Student: The target is a DUF11 domain-containing protein from Peptoniphilaceae, or possibly one domain of it: MRIFYAIKNMEICINSVGAGIEYFRINGADAIDDLKICIPNYGVDKTFRYPTDGLFVDEEYDVVSKSEDMCVLRCACEGIESFVVYQFTNDNVSVNVNVINNSDHTIKMNPAVVIDWKNNLGSQNIVSEISGYKLESTSDFVDGNCSYYVSNLNRDSVGPKFGLKSGEKCSISAKIRIVS

The starting design is a 66-residue minibinder: SIRKEAERQGRKAVKTAKKRVEAGSPNAERDAALIRLVEFLLAFGKDPAADLRVFIRILEQLEAED

Predicted complex (target, then binder):
Amino acid sequence: MRIFYAIKNMEICINSVGAGIEYFRINGADAIDDLKICIPNYGVDKTFRYPTDGLFVDEEYDVVSKSEDMCVLRCACEGIESFVVYQFTNDNVSVNVNVINNSDHTIKMNPAVVIDWKNNLGSQNIVSEISGYKLESTSDFVDGNCSYYVSNLNRDSVGPKFGLKSGEKCSISAKIRIVS
Amino acid sequence: SIRKEAERQGRKAVKTAKKRVEAGSPNAERDAALIRLVEFLLAFGKDPAADLRVFIRILEQLEAED
């Protein structure tokens, strides 16, 4: 299912399969190719426990809350529960990914919000914490030319890796802000 | 403080919503998932200004389902 938002000069399409952004347009021009949510792992899992880019990129999420400026999606798979929260304002799109380990064992985490920018300029801010962390990024517009940057927890194939114990929670986030 | 008030409202809304779920509301499974999310945000949110809007929207949805 596709969920559509049009807010000021932004057009956003969220796909319930994977809970990512299928397109994000600013004044009709594509800003990104996509946004993907990779849980528990980004990229190839060298232990082969999980598929490339994790369990959820091809899973159907339930849309559990939807309003004119917010969308909440939920999926549970193999003891991992993911809540994806999108929030929109006139100048930003934010996603917060909240993960719960409902299994009886520690899950090795290497999660990511991966944004494939149409015009990658390579600038970003990242916040990371033990037991949980946030990824934060901003997109800028200057004189009609867009400045974008990649928001990625695992930019050099070595990202934050940690164990999420039974019952533990973590959070990652990304924010696309249009600077005018 | 705005954070403490939002947390207090969140805890009240969770308590009310749990009663509705136990009473067998038509949307019990969805409501239980939303309750789990609100409890996550109350326990894990380190910056309530960044999370406050999510709390308010979830609270409004839980109340509206009555």

Where do they meet?

Tutor: Mostly on the target's strands. The binder's helix 2 lies across target V64, F83, V85 and I100, with charged E81 and K169 alongside. Helix 3 reaches target S65, M70, Q87 and the loop residue D69. All structures and outcomes here are computed, with no experimental confirmation.

Student: Is the V54N variant predicted to bind the target more strongly?

Tutor: No, it appears to bind more weakly, so the starting design stays. V54, on the binder's helix 3, rests against target Q87. With asparagine, the binder cannot be placed reliably, which suggests that a nonpolar side chain suits this spot better.

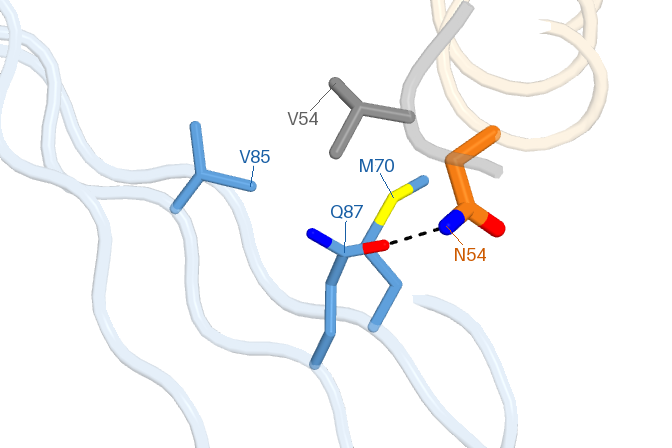
V54N near target M70, V85 and Q87, with the old side chain gray, the new one orange and target residues blue. These views use one predicted model apiece and draw its polar contacts as dashes; the text follows the consensus of the predictions, so the two can differ.

Student: Would E39N bind better or worse than the starting design?

Tutor: Far better, by prediction, and it becomes the best design so far. Neither residue at this helix 2 position keeps a steady contact with the target, so the contacts don't explain the gain. Removing a negative charge may help indirectly.

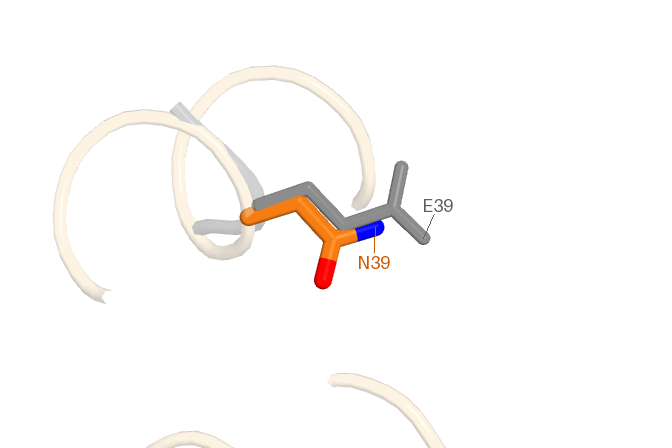
E39N, with no target residue close enough to draw.

Student: Is R30L something I'd regret ordering?

Tutor: Probably; predicted binding gets much worse. Binder R30 lies against target V64, and with leucine no dependable arrangement emerges. Although leucine seems a natural partner for valine, arginine's reach or charge may matter here.

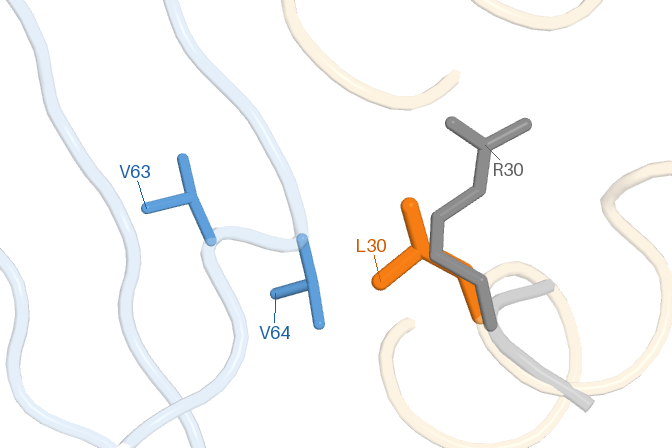
R30L laid onto the earlier design's pose, beside target V63 and V64.

Student: Are T16V and F44M together predicted to strengthen binding?

Tutor: Yes, the pair appears to bind more strongly, and both edits are carried forward. Binder position 16, in helix 1, has no lasting target contact either way. M44 leans on target K169 as F44 did, while binder V54 loses its contact with target Q87. Flexible methionine might fit better, or valine might steady the fold, but neither edit can be credited alone.

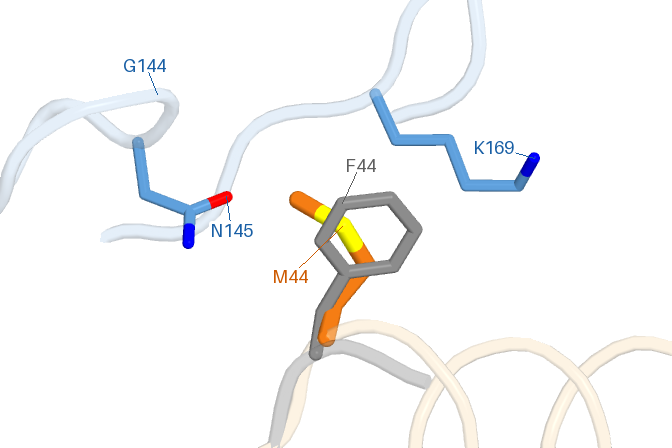
F44M with target G144, N145 and K169.

Student: Would R36K with Q61Y bind better or worse than the best design so far?

Tutor: Far worse, in the prediction. Binder K36 keeps arginine's salt bridge to target E81 and its packing on E81 and F83, and it avoids the close like charge of target R74. Binder Y61 still touches target S65 but loses the hydrogen bond to it. That loss may contribute, though the edits aren't separated. New contacts elsewhere, including a salt bridge from binder R30 to target D62, don't compensate.

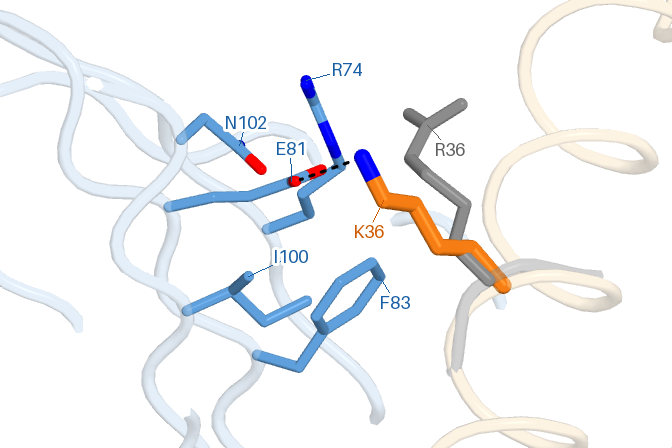
R36K among target R74, E81, F83, I100 and N102.

Student: Would I regret ordering V54L with R57F?

Tutor: Probably; computed binding drops sharply. Binder position 54 shifts from target M70 to V85. F57 spreads over target S65, K66, S67 and M70, but gives up arginine's salt bridge to D69. Broader packing may be a poor trade for that charge pair, although L54 could also be responsible.

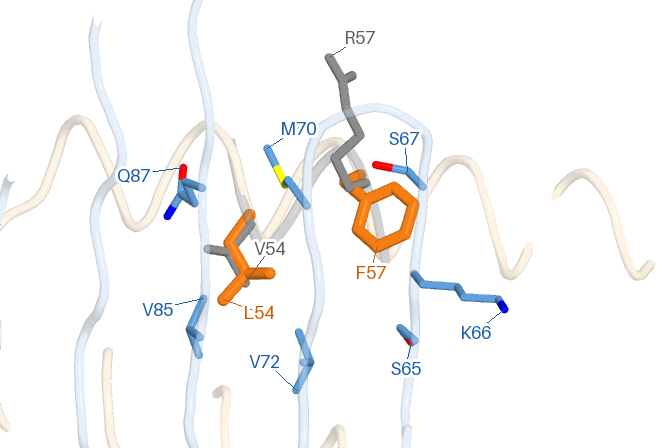
R57F and V54L with target S65, K66, S67, M70, V72, V85 and Q87.

Student: Is R36G predicted to bind more strongly?

Tutor: No, it appears to bind far more weakly. Binder R36 covers target E81 and F83 and pairs with E81's charge, whereas glycine only grazes F83. Those interactions seem worth the nearness of target R74, and glycine may also loosen the helix.

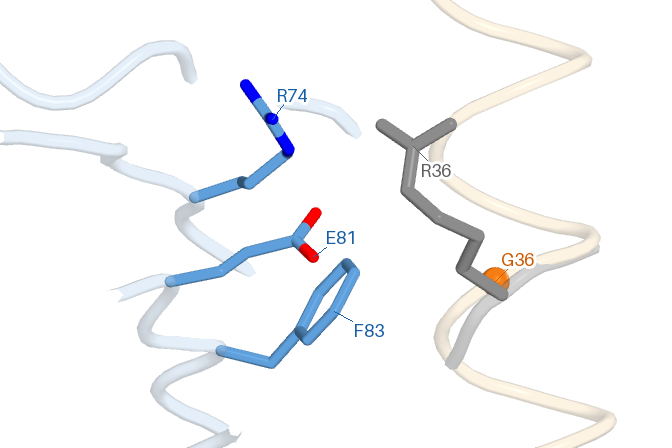
R36G beside target R74, E81 and F83.

Student: Would F40G bind better or worse?

Tutor: Much worse, as modelled. The ring of binder F40 lies across target N98, I100 and K169, while glycine scarcely reaches K169. The edit probably leaves that surface uncovered.

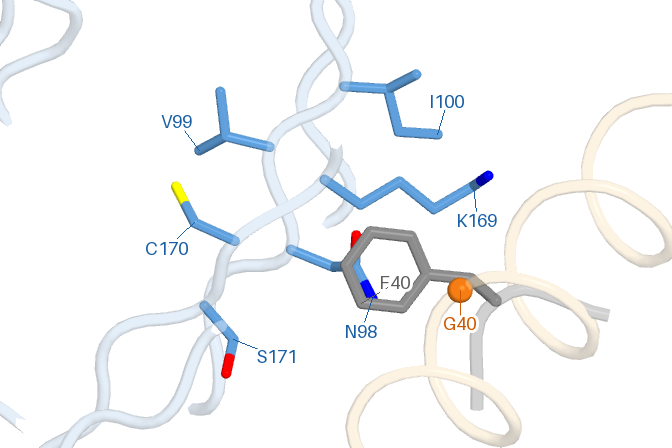
F40G facing target N98, V99, I100, K169, C170 and S171.

Student: Is L37M an order I'd regret?

Tutor: Probably; predicted binding falls a long way. Binder L37 sits on a hydrophobic patch of target V72, F83 and V85. Methionine keeps V72 and F83 but misses V85, so leucine's branched shape may fill the patch better than a straight chain.

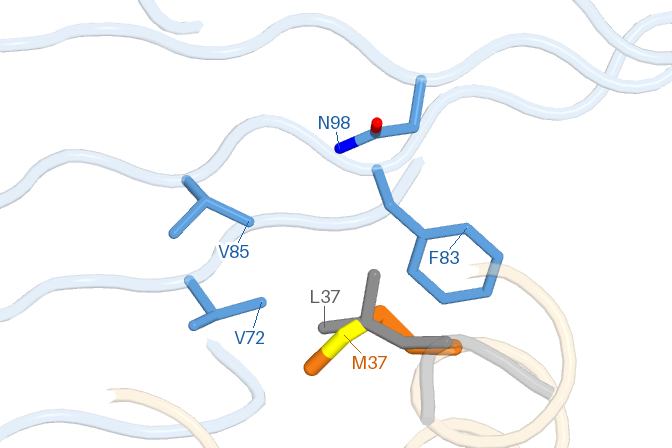
L37M against target V72, F83, V85 and N98.

Student: Is F40L expected to bind more strongly?

Tutor: No, it appears weaker. Leucine meets target N98, I100 and K169, just as phenylalanine does. Elsewhere, binder L37 loses target V72, while binder M44 and Q61 gain contacts. A smaller side chain may cover the same partners less fully than a flat ring.

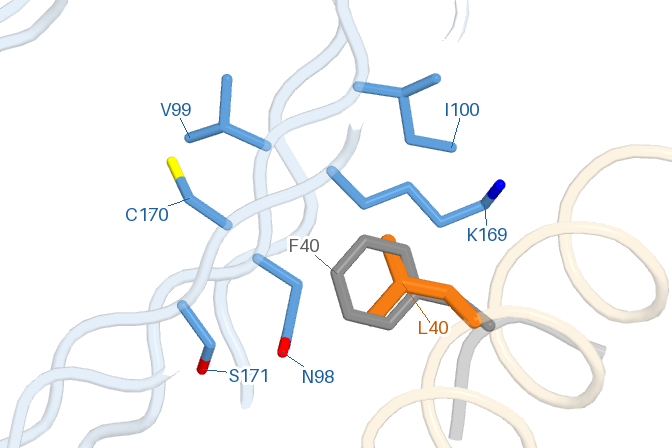
F40L with target N98, V99, I100, K169, C170 and S171.

Student: And F40R, better or worse than the best design so far?

Tutor: The prediction is far worse. The ring's packing gives way to a complex too uncertain to read contacts from. A positive charge is plausibly unwelcome beside target K169 and nonpolar I100.

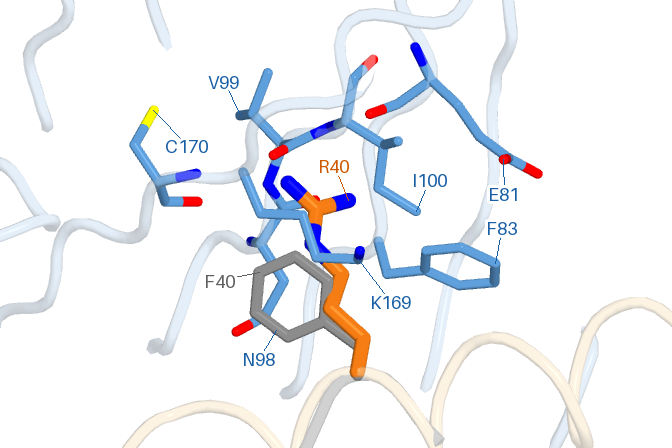
F40R laid onto the earlier design's pose, with target E81, F83, N98, V99, I100, K169 and C170.

Student: Would I regret L37W?

Tutor: Probably; binding is expected to be much weaker. Leucine fits against target V72, F83 and V85, but with tryptophan the binder has no convincing placement. The double ring may be too bulky for that space.

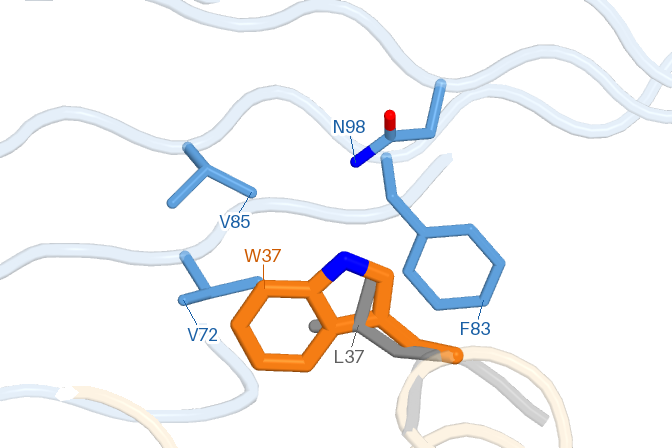
L37W near target V72, F83, V85 and N98.

Student: Is R30W predicted to tighten binding?

Tutor: No, it appears to weaken it greatly. Tryptophan keeps the contact with target V64 and adds D62, and binder Q61 gains a hydrogen bond to the backbone of target K66. These contacts don't account for the drop. Since leucine also fares badly, binder position 30 may favor a charged, flexible side chain.

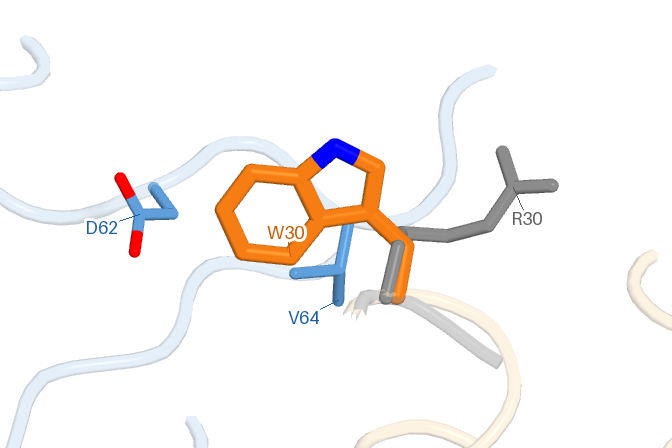
R30W beside target D62 and V64.

Student: Would A43E bind better or worse?

Tutor: Far better, as computed, so it joins the best design so far. Alanine at this helix 2 position has no steady partner, while glutamate lies against target K169 and forms a salt bridge with it. Binder V54 also regains target Q87, and binder Q61 gains a hydrogen bond to the backbone of target V64. The likely benefit is an opposite charge for a lysine that binder F40 and M44 already touch.

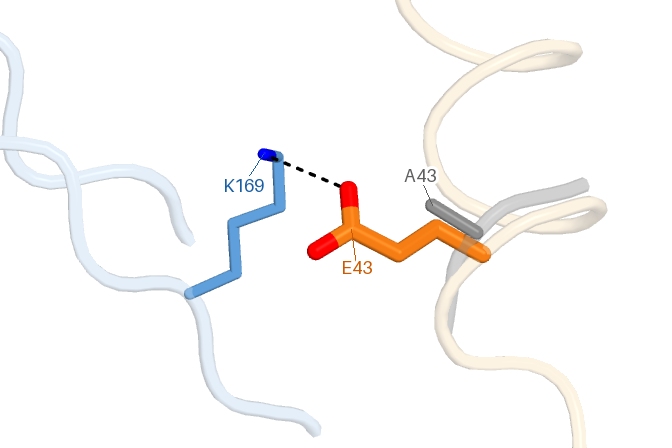
A43E with target K169.

Student: Is F40E something I'd regret ordering?

Tutor: Probably; modelled binding gets worse. Glutamate keeps target K169, without a salt bridge, and loses N98 and I100. An acid near this lysine apparently helps from binder position 43 but cannot replace the ring at 40.

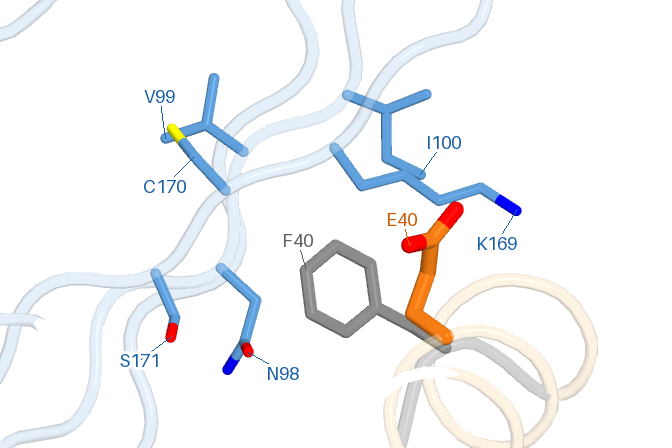
F40E among target N98, V99, I100, K169, C170 and S171.

Student: Is Q61L predicted to bind more strongly?

Tutor: No, it appears to bind more weakly. Binder Q61 hydrogen bonds to target S65 and the backbone of V64. Leucine's side chain cannot make those bonds and only brushes both residues. Helix 2 also loses some packing, so glutamine may help seat the whole binder.

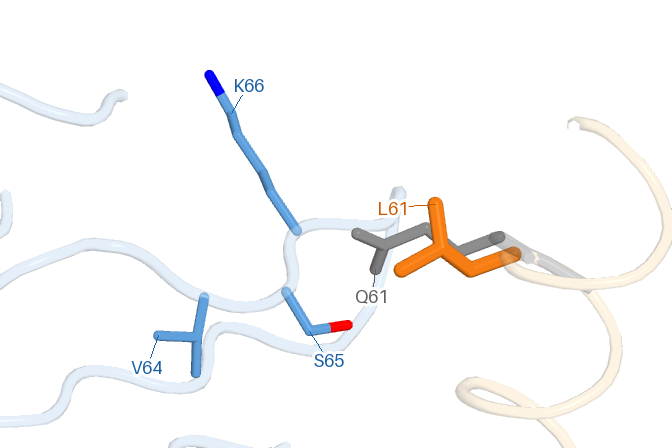
Q61L beside target V64, S65 and K66.

Student: Would L34I with R57H bind better or worse?

Tutor: Far worse, by prediction. Binder I34 touches target V64 as leucine did. H57 keeps target S67 and M70 and adds hydrogen bonds to S65 and the K66 backbone, but loses the D69 salt bridge, which binder R53 takes up. Binder L37 and V54 lose target V72 and Q87, respectively. The rearrangement may be costly, or isoleucine may suit the helix less; the two effects can't be told apart.

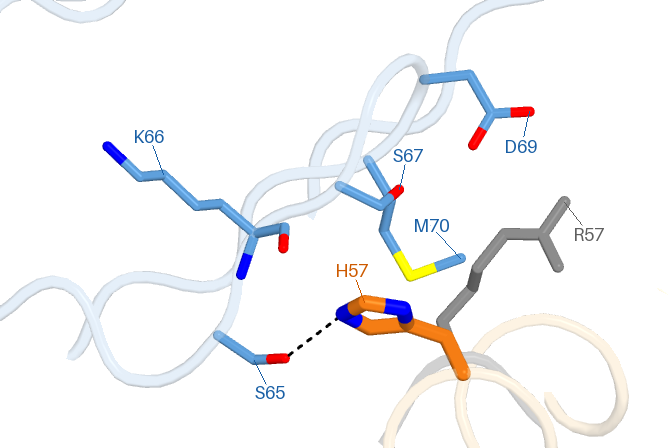
R57H with target S65, K66, S67, D69 and M70.

Student: Would I regret ordering L37F with F40L?

Tutor: Probably; predicted binding declines. Both binder positions keep their target partners, but binder A33 loses its packing on target F83, and binder R36 its packing on E81 and F83. Moving the ring may disturb its neighbors. F40L alone is already unfavorable in an earlier design, so L37F's share is unclear.

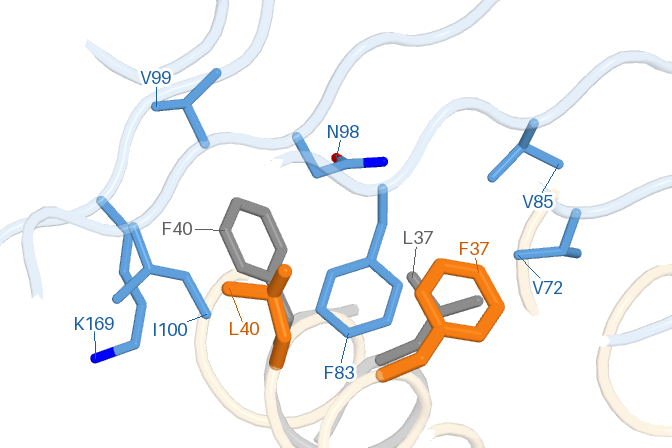
F40L and L37F with target V72, F83, V85, N98, V99, I100 and K169.

Student: Which design is best overall?

Tutor: The one carrying T16V, E39N, A43E and F44M, which is predicted to bind far better than the start, with a confidently modelled interface: SIRKEAERQGRKAVKVAKKRVEAGSPNAERDAALIRLVNFLLEMGKDPAADLRVFIRILEQLEAED

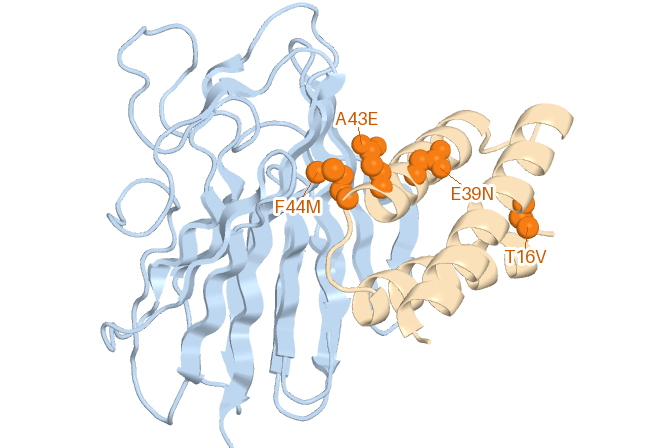
The whole final complex, with the target pale blue, the binder pale orange and side chains that differ from the start as orange spheres.

Student: So what does this target want from a binder?

Tutor: The predictions favor a closely fitted hydrophobic center on helix 2: leucine at 37 on target V72, F83 and V85, and phenylalanine at 40 across target N98, I100 and K169. Around it they favor complementary charges, with binder R36 at target E81 and binder E43 at target K169, plus arginine at 30 beside target V64. On helix 3, they favor Q61 hydrogen bonding to target V64 and S65, and valine over asparagine at 54.

Binder R57 at target D69 looks worth keeping, as do V16 and M44, though that evidence comes only from paired edits. Asparagine is strongly favored over glutamate at 39 despite having no steady contact.

The predictions argue against glycine at 36 or 40, a charged or smaller residue at 40, methionine or tryptophan at 37, and hydrophobic replacements at 30 or 61. Several variants gain contacts yet are predicted to bind worse, so shape and charge appear to be better guides than added contact alone.